Editing a minibinder against a Vibrio helix-turn-helix protein

The target is a helix-turn-helix family protein from Vibrio.

Target sequence: MDYVNMSIGSVLKDRRIELNVKQEDIAEQMKVTVQTVSKWERDITEPKANQVSKLSQILKISEKEICQGTIDKSDINDQEFIRRVGVLMKHVPHIEMLYGMHEYIPDQEGFLNMLAEASEFPYELFEQGRIESSKEQLEWAENGQIQFKDENTKTLFIEHHKRIVEGKKIK

Starting binder: SMSIKEVLVDAIDTVLSGELNKETLLEFIDDLKEHPEYADAVEELEEIAEFMPPDMEKKVIIIITMVSFRYLRRKQ

Here is the predicted structure of the unmutated complex.
Amino acid sequence: MDYVNMSIGSVLKDRRIELNVKQEDIAEQMKVTVQTVSKWERDITEPKANQVSKLSQILKISEKEICQGTIDKSDINDQEFIRRVGVLMKHVPHIEMLYGMHEYIPDQEGFLNMLAEASEFPYELFEQGRIESSKEQLEWAENGQIQFKDENTKTLFIEHHKRIVEGKKIK
Amino acid sequence: SMSIKEVLVDAIDTVLSGELNKETLLEFIDDLKEHPEYADAVEELEEIAEFMPPDMEKKVIIIITMVSFRYLRRKQ
Repeated sequence: MDYVNMSIGSVLKDRRIELNVKQEDIAEQMKVTVQTVSKWERDITEPKANQVSKLSQILKISEKEICQGTIDKSDINDQEFIRRVGVLMKHVPHIEMLYGMHEYIPDQEGFLNMLAEASEFPYELFEQGRIESSKEQLEWAENGQIQFKDENTKTLFIEHHKRIVEGKKIK
Repeated sequence: SMSIKEVLVDAIDTVLSGELNKETLLEFIDDLKEHPEYADAVEELEEIAEFMPPDMEKKVIIIITMVSFRYLRRKQ
């Protein structure tokens, strides 16, 4: 009986070839890049536990055959979902995330006041951020970087952001 | 149809894989429309898709994050 040393990558590759499936097809089904699949098959990176479960279904082999002792039961659990949300949040500066979130709070002004009182960032910093954001919107509109369906929509957009930059409230 | 969790996971993975564009944003909008409790988010995402401003990815991330927190809060 010959002992065979198997790796996660070799099992994934061998089974894919047995099924006559291309790396591109796995990448599409897994919602990852072809480069990601190639890295898995070459043991450069390892698929996450939930990805092993999905690969098991796609490649029609057991999770044990893919990863010895790796436990991911099937669905993304809430802990992994929260972790992915946390990774996503790192793509936006914290102050901008907090400011954006106030739009979804019933008492928007109360939220901003409590945040200003509780944080090291004064309320003026939020107002300054809002003004700077509107300046960017005006620059993008002027440079043609925003798609407008007609000239009236563009005019209203510009008037709105000009009022914010000038410190006037929109009614 | 997709559950709200599946819609959110798909949207998060689309952004993290660098595959967010107008087409994938419209797909996310269509999927999210099946969940009327997020109609406010759908309305904002539709505006983003209409204008495609240079900071659209940031705006989409904020909306996904907020919808995700609302989903998690409702599960408690």

All structures and binding outcomes here are computed predictions, not measurements.

Q: What does Ile12→Asp do in the binder's first helix?

A: It scores far below the starting design. Ile12 rests against the target's Arg84, Val85 and Leu88, and with aspartate the binder cannot be placed reliably. Burying a charge against this largely nonpolar patch is probably costly, even with an arginine nearby.

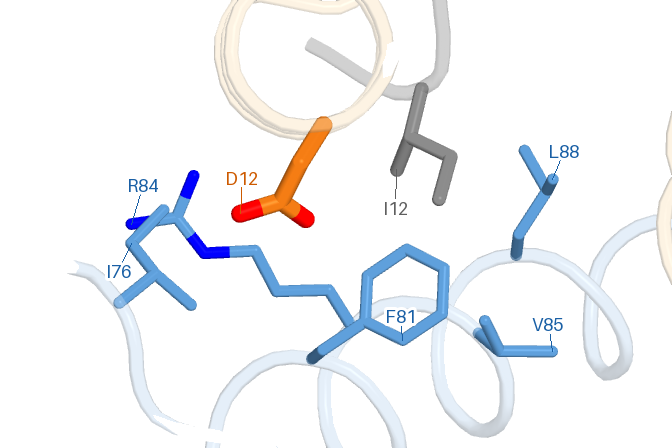
Ile12→Asp overlaid on the earlier pose, with the old side chain gray, the new one orange, and target residues including Arg84, Val85 and Leu88 blue. Only one of the repeated predictions is pictured each time, with dashes for its possible hydrogen bonds; the text follows the consensus of the predictions, so the two can differ.

Q: How does Ile62→Met fare in the binder's fourth helix?

A: It comes out behind in the prediction. Ile62 fits against target Val92, Met97 and Gly100, while methionine leaves the binding arrangement uncertain. Both are hydrophobic, so isoleucine's compact, branched shape may matter.

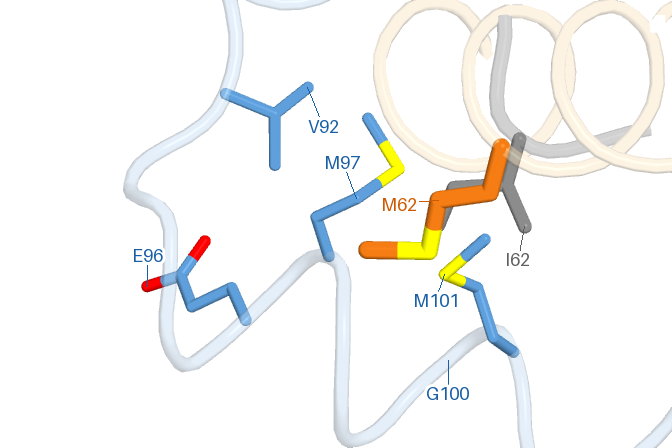
Ile62→Met beside target Val92, Met97 and Gly100.

Q: What about Ile12→Leu, back in the first helix?

A: The calculation disfavors it. Leucine has isoleucine's size but branches farther from the backbone, and no dependable model of the complex emerges. Together with the aspartate round, this suggests that the target surface around Val85 and Leu88 selects for shape as well as greasiness.

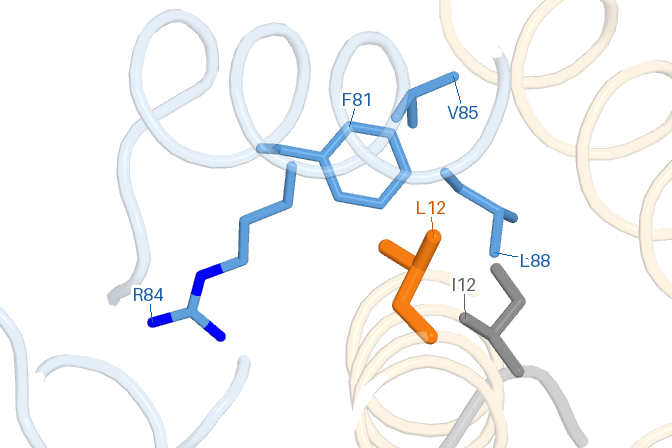
Ile12→Leu with target Phe81, Arg84, Val85 and Leu88.

Q: What happens with Glu50→Ser in the binder's third helix?

A: It scores about level with the start and is not kept. Glu50 only grazes target Gln147 and Lys149, and serine makes no lasting contact, so there seems little to lose.

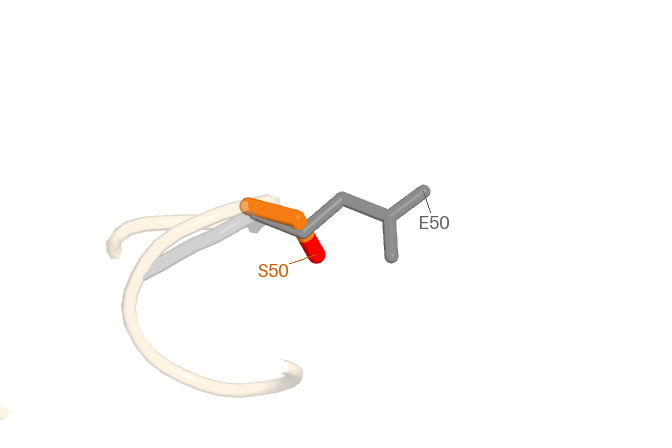
Glu50→Ser with the old binder overlaid on the new pose and no target residue near enough to draw.

Q: How does Ser68→Ile do in the fourth helix?

A: It falls far behind in the prediction. The small serine sits against target Phe81 and Val85, whereas the isoleucine variant has no trustworthy placement. Nonpolar neighbors might seem to invite a hydrophobic residue, but there is probably too little room.

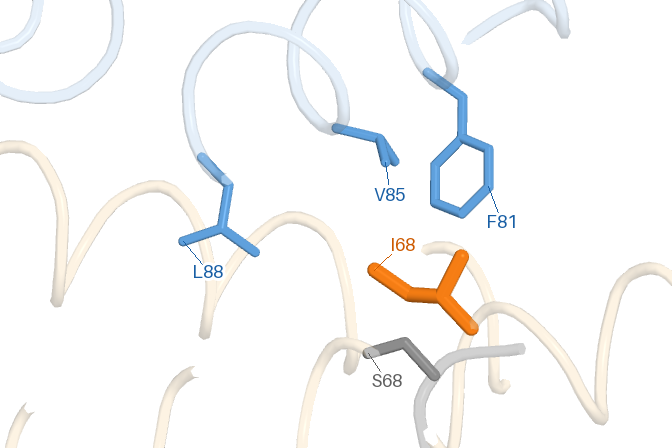
Ser68→Ile facing target Phe81, Val85 and Leu88.

Q: And Tyr71→Met, one turn farther along?

A: The score is essentially unchanged, and the start remains the running best. Methionine touches target Phe81 as tyrosine does, and binder Leu72 picks up a contact with target Asp78. An aromatic ring appears optional here.

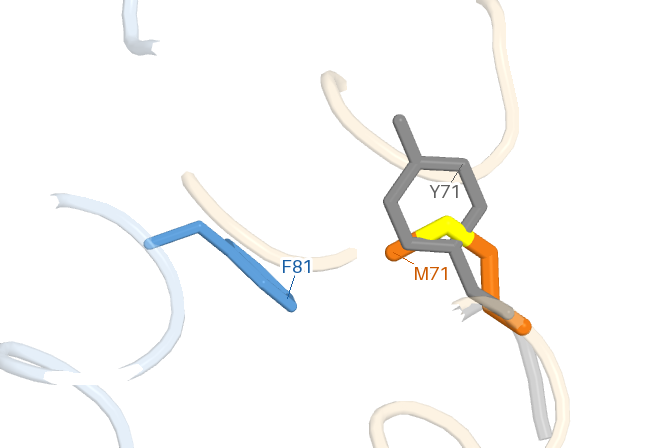
Tyr71→Met next to target Phe81.

Q: What does Phe51→Lys do in the third helix?

A: It comes out far ahead in the prediction and becomes the running best. Phe51 lies against target Ile146, Phe148 and Thr153, with a backbone-to-backbone hydrogen bond to Gln147. Lysine keeps that bond and the Ile146 and Phe148 contacts, but meets Phe157 in place of Thr153. Its long, flexible hydrocarbon stem may fit this patch better than a rigid ring, though the contacts only partly explain so large a gain.

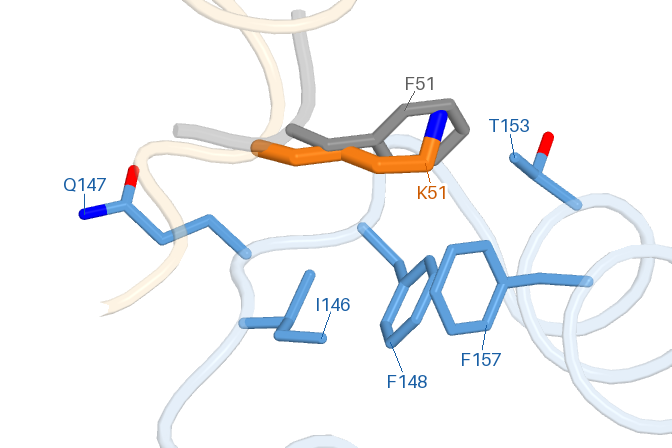
Phe51→Lys among target Ile146, Gln147, Phe148, Thr153 and Phe157.

Q: With Lys51 carried forward, how does Met66→Lys fare in the fourth helix?

A: It is inferior by the score. Lysine retains methionine's contacts with target Met101 and Tyr104 and adds a salt bridge to Glu103. Binder Thr65 and Arg70 also gain contacts with target Met101 and Tyr104, respectively. The cost of drawing a charge out of water may outweigh these additions.

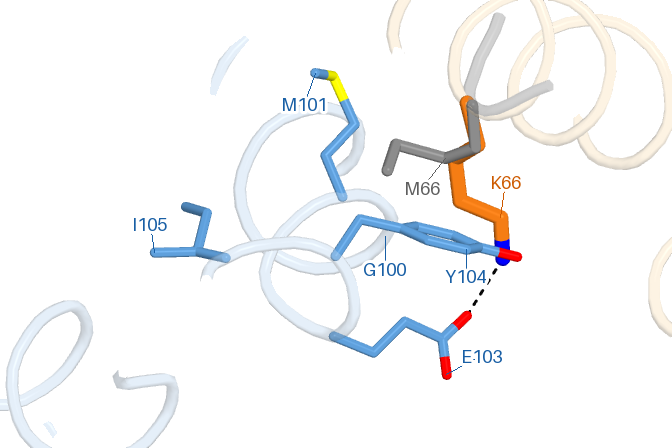
Met66→Lys near target Met101, Glu103 and Tyr104.

Q: What about the charge reversal Glu57→Lys, early in the fourth helix?

A: It roughly ties with the running best and is set aside. Neither side chain holds a contact with the target, which likely explains the indifference.

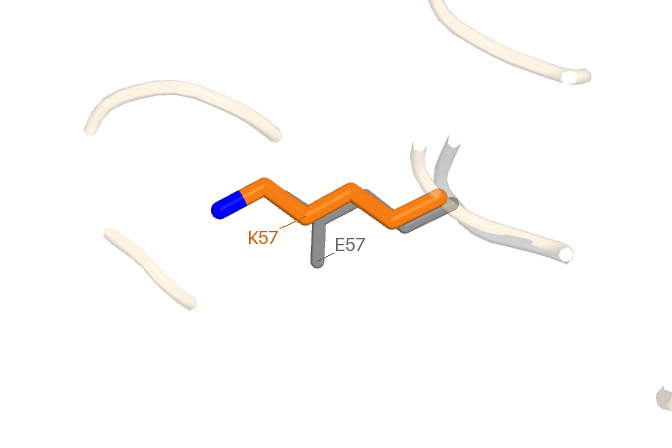
Glu57→Lys, with no target residue close enough to show.

Q: What about the opposite reversal next door, Lys58→Glu?

A: The calculation strongly disfavors it. Lys58 leans on target Val92 and forms a salt bridge with Glu96. With glutamate, the bound position becomes uncertain, plausibly because attraction to Glu96 turns into repulsion.

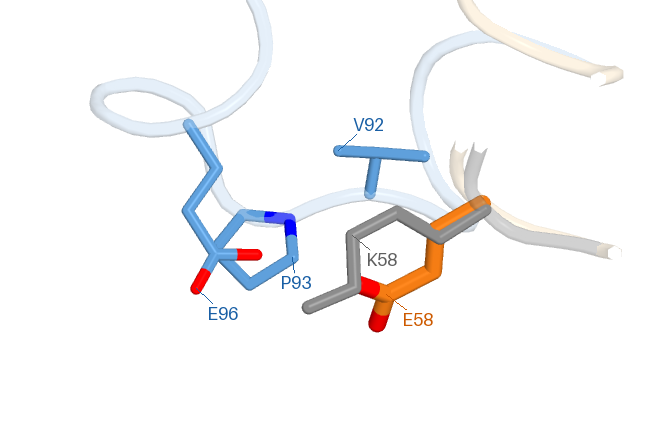
Lys58→Glu overlaid on the earlier pose, with target Val92, Pro93 and Glu96.

Q: What happens with Pro54→Ser, in the loop between the binder's third and fourth helices?

A: It scores far below the running best. Proline nestles against target Trp140 and Gln145, and serine keeps neither contact. Binder Lys51 also loses its packing with target Ile146 and Phe148 and its backbone bond to Gln147. Proline's rigid ring probably holds this whole stretch in position.

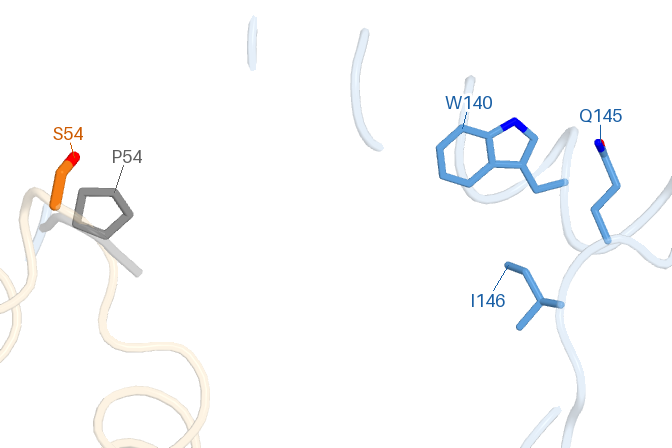
Pro54→Ser with target Trp140, Gln145 and Ile146.

Q: How does Ile64→Ser do in the fourth helix?

A: This edit comes out behind in the prediction. Isoleucine presses against target Leu88, which serine hardly reaches. A new contact between binder Met52 and target Gln147 apparently cannot make up for the lost hydrophobic packing.

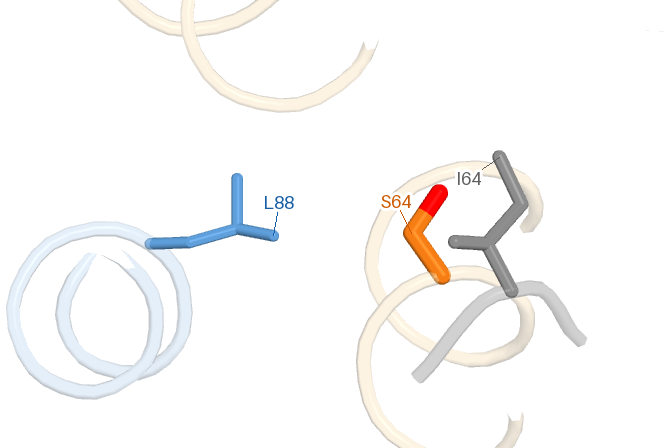
Ile64→Ser beside target Leu88.

Q: What does Ser68→Trp do in the same helix?

A: By the score, it is far inferior. Tryptophan puts a large double ring where serine meets target Phe81 and Val85, and the complex can no longer be modelled with confidence. As with isoleucine here, crowding is the likely cause.

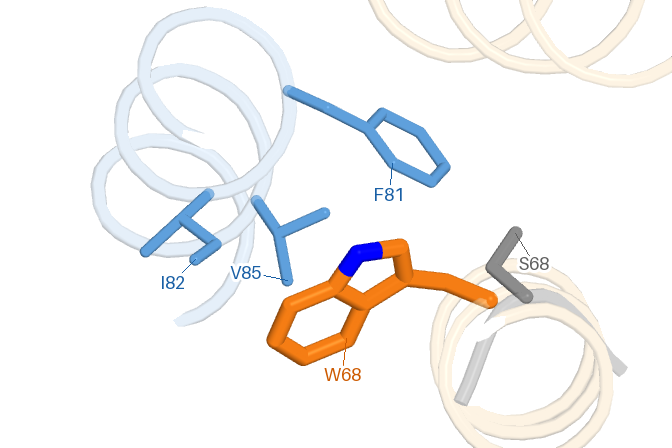
Ser68→Trp facing target Phe81, Ile82 and Val85.

Q: And Ile62→His, also in the fourth helix?

A: It scores far below the running best. Histidine still touches target Met97 and Gly100 but loses Val92. Elsewhere, binder Val9 reaches target Arg84, and binder Glu50 hydrogen-bonds to the backbone of target Lys149. Alongside the methionine round, this suggests that the site prefers a branched, nonpolar side chain and tolerates a polar ring poorly.

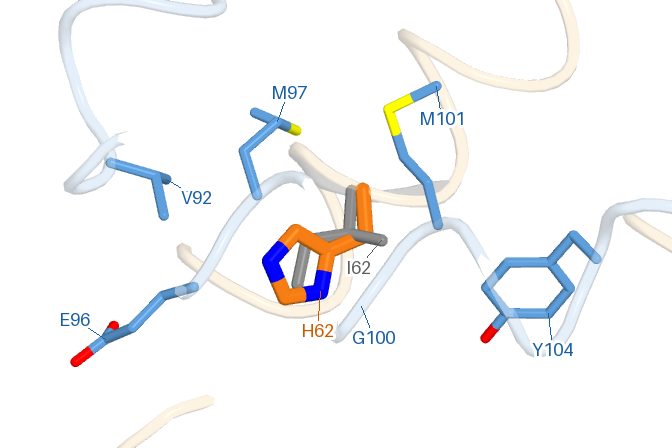
Ile62→His among target Val92, Met97, Gly100 and Tyr104.

Q: How does Met52→Glu fare in the loop after the third helix?

A: The calculation strongly favors it, and it joins Lys51 in the running best. Both methionine and glutamate only brush target Gln145 and Gln147, so local contacts do not explain the gain. The differences lie elsewhere: binder Asp13 forms a salt bridge with target Lys73, binder Lys59 hydrogen-bonds to target Gln137, and binder Ile62 reaches target Tyr104. The edit may subtly change how the whole binder sits.

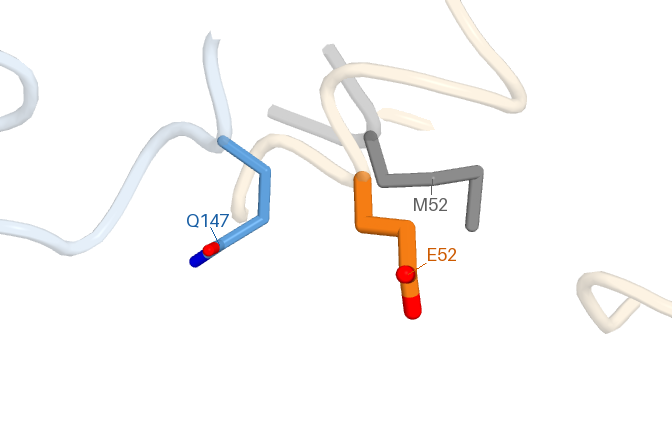
Met52→Glu near target Gln147.

Q: With Lys51 and Glu52 in place, what does Asp55→Asn do in that loop?

A: It lands far behind in the prediction. Asparagine stays against target Trp140 but loses aspartate's hydrogen bond to Gln137. Binder Lys59 also lets go of Gln137, while binder Ile62 and Thr65 lose target Tyr104 and Met101, respectively. Binder Glu44 ends up near the like-charged target Glu103. Since the two side chains are similar in shape, aspartate's charge and hydrogen bonding probably help align the interface.

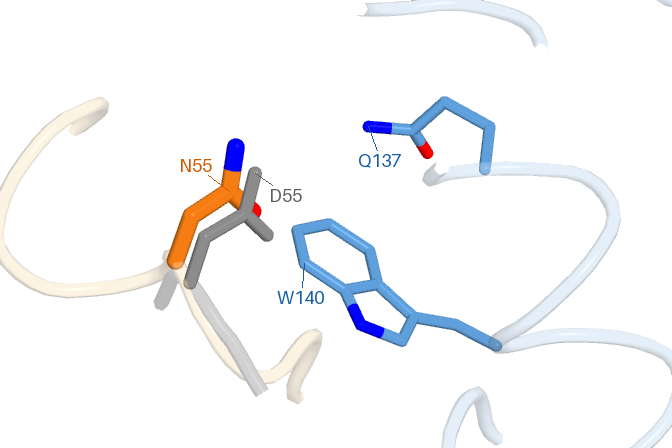
Asp55→Asn with target Gln137 and Trp140.

The best design overall carries Phe51→Lys + Met52→Glu. It scores far above the start, and its interface is predicted with confidence.

Final binder: SMSIKEVLVDAIDTVLSGELNKETLLEFIDDLKEHPEYADAVEELEEIAEKEPPDMEKKVIIIITMVSFRYLRRKQ

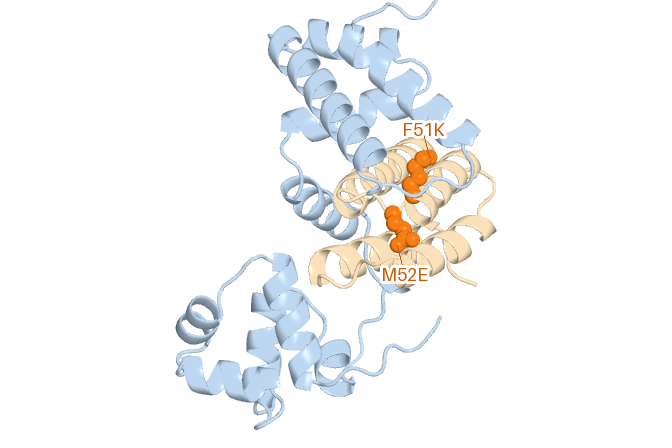
The whole final complex, with the target pale blue, the binder pale orange, and Phe51→Lys + Met52→Glu as orange spheres.

Against this target, the predictions favor closely fitted hydrophobic packing from the binder's first and fourth helices. Binder Ile12 and Ile64 cover target Leu88, while binder Ile62 and Met66 cover the surface from target Met97 to Tyr104. Isoleucine is preferred at 12 and 62 even over the nonpolar alternatives tried, and binder position 68 does best staying small against target Phe81 and Val85.

Around that core, they favor a positive side chain at binder position 58 for target Glu96, proline at 54 against target Trp140, and aspartate at 55 for target Gln137. Lysine is preferred at 51, along target Ile146, Phe148 and Phe157, with glutamate beside it at 52. Binder positions 50, 57 and 71 tolerate the edits tried. The predictions argue against putting charged or polar residues in place of the hydrophobic core, adding bulk at 68, reversing the charge at 58, or loosening the loop's hold on the target.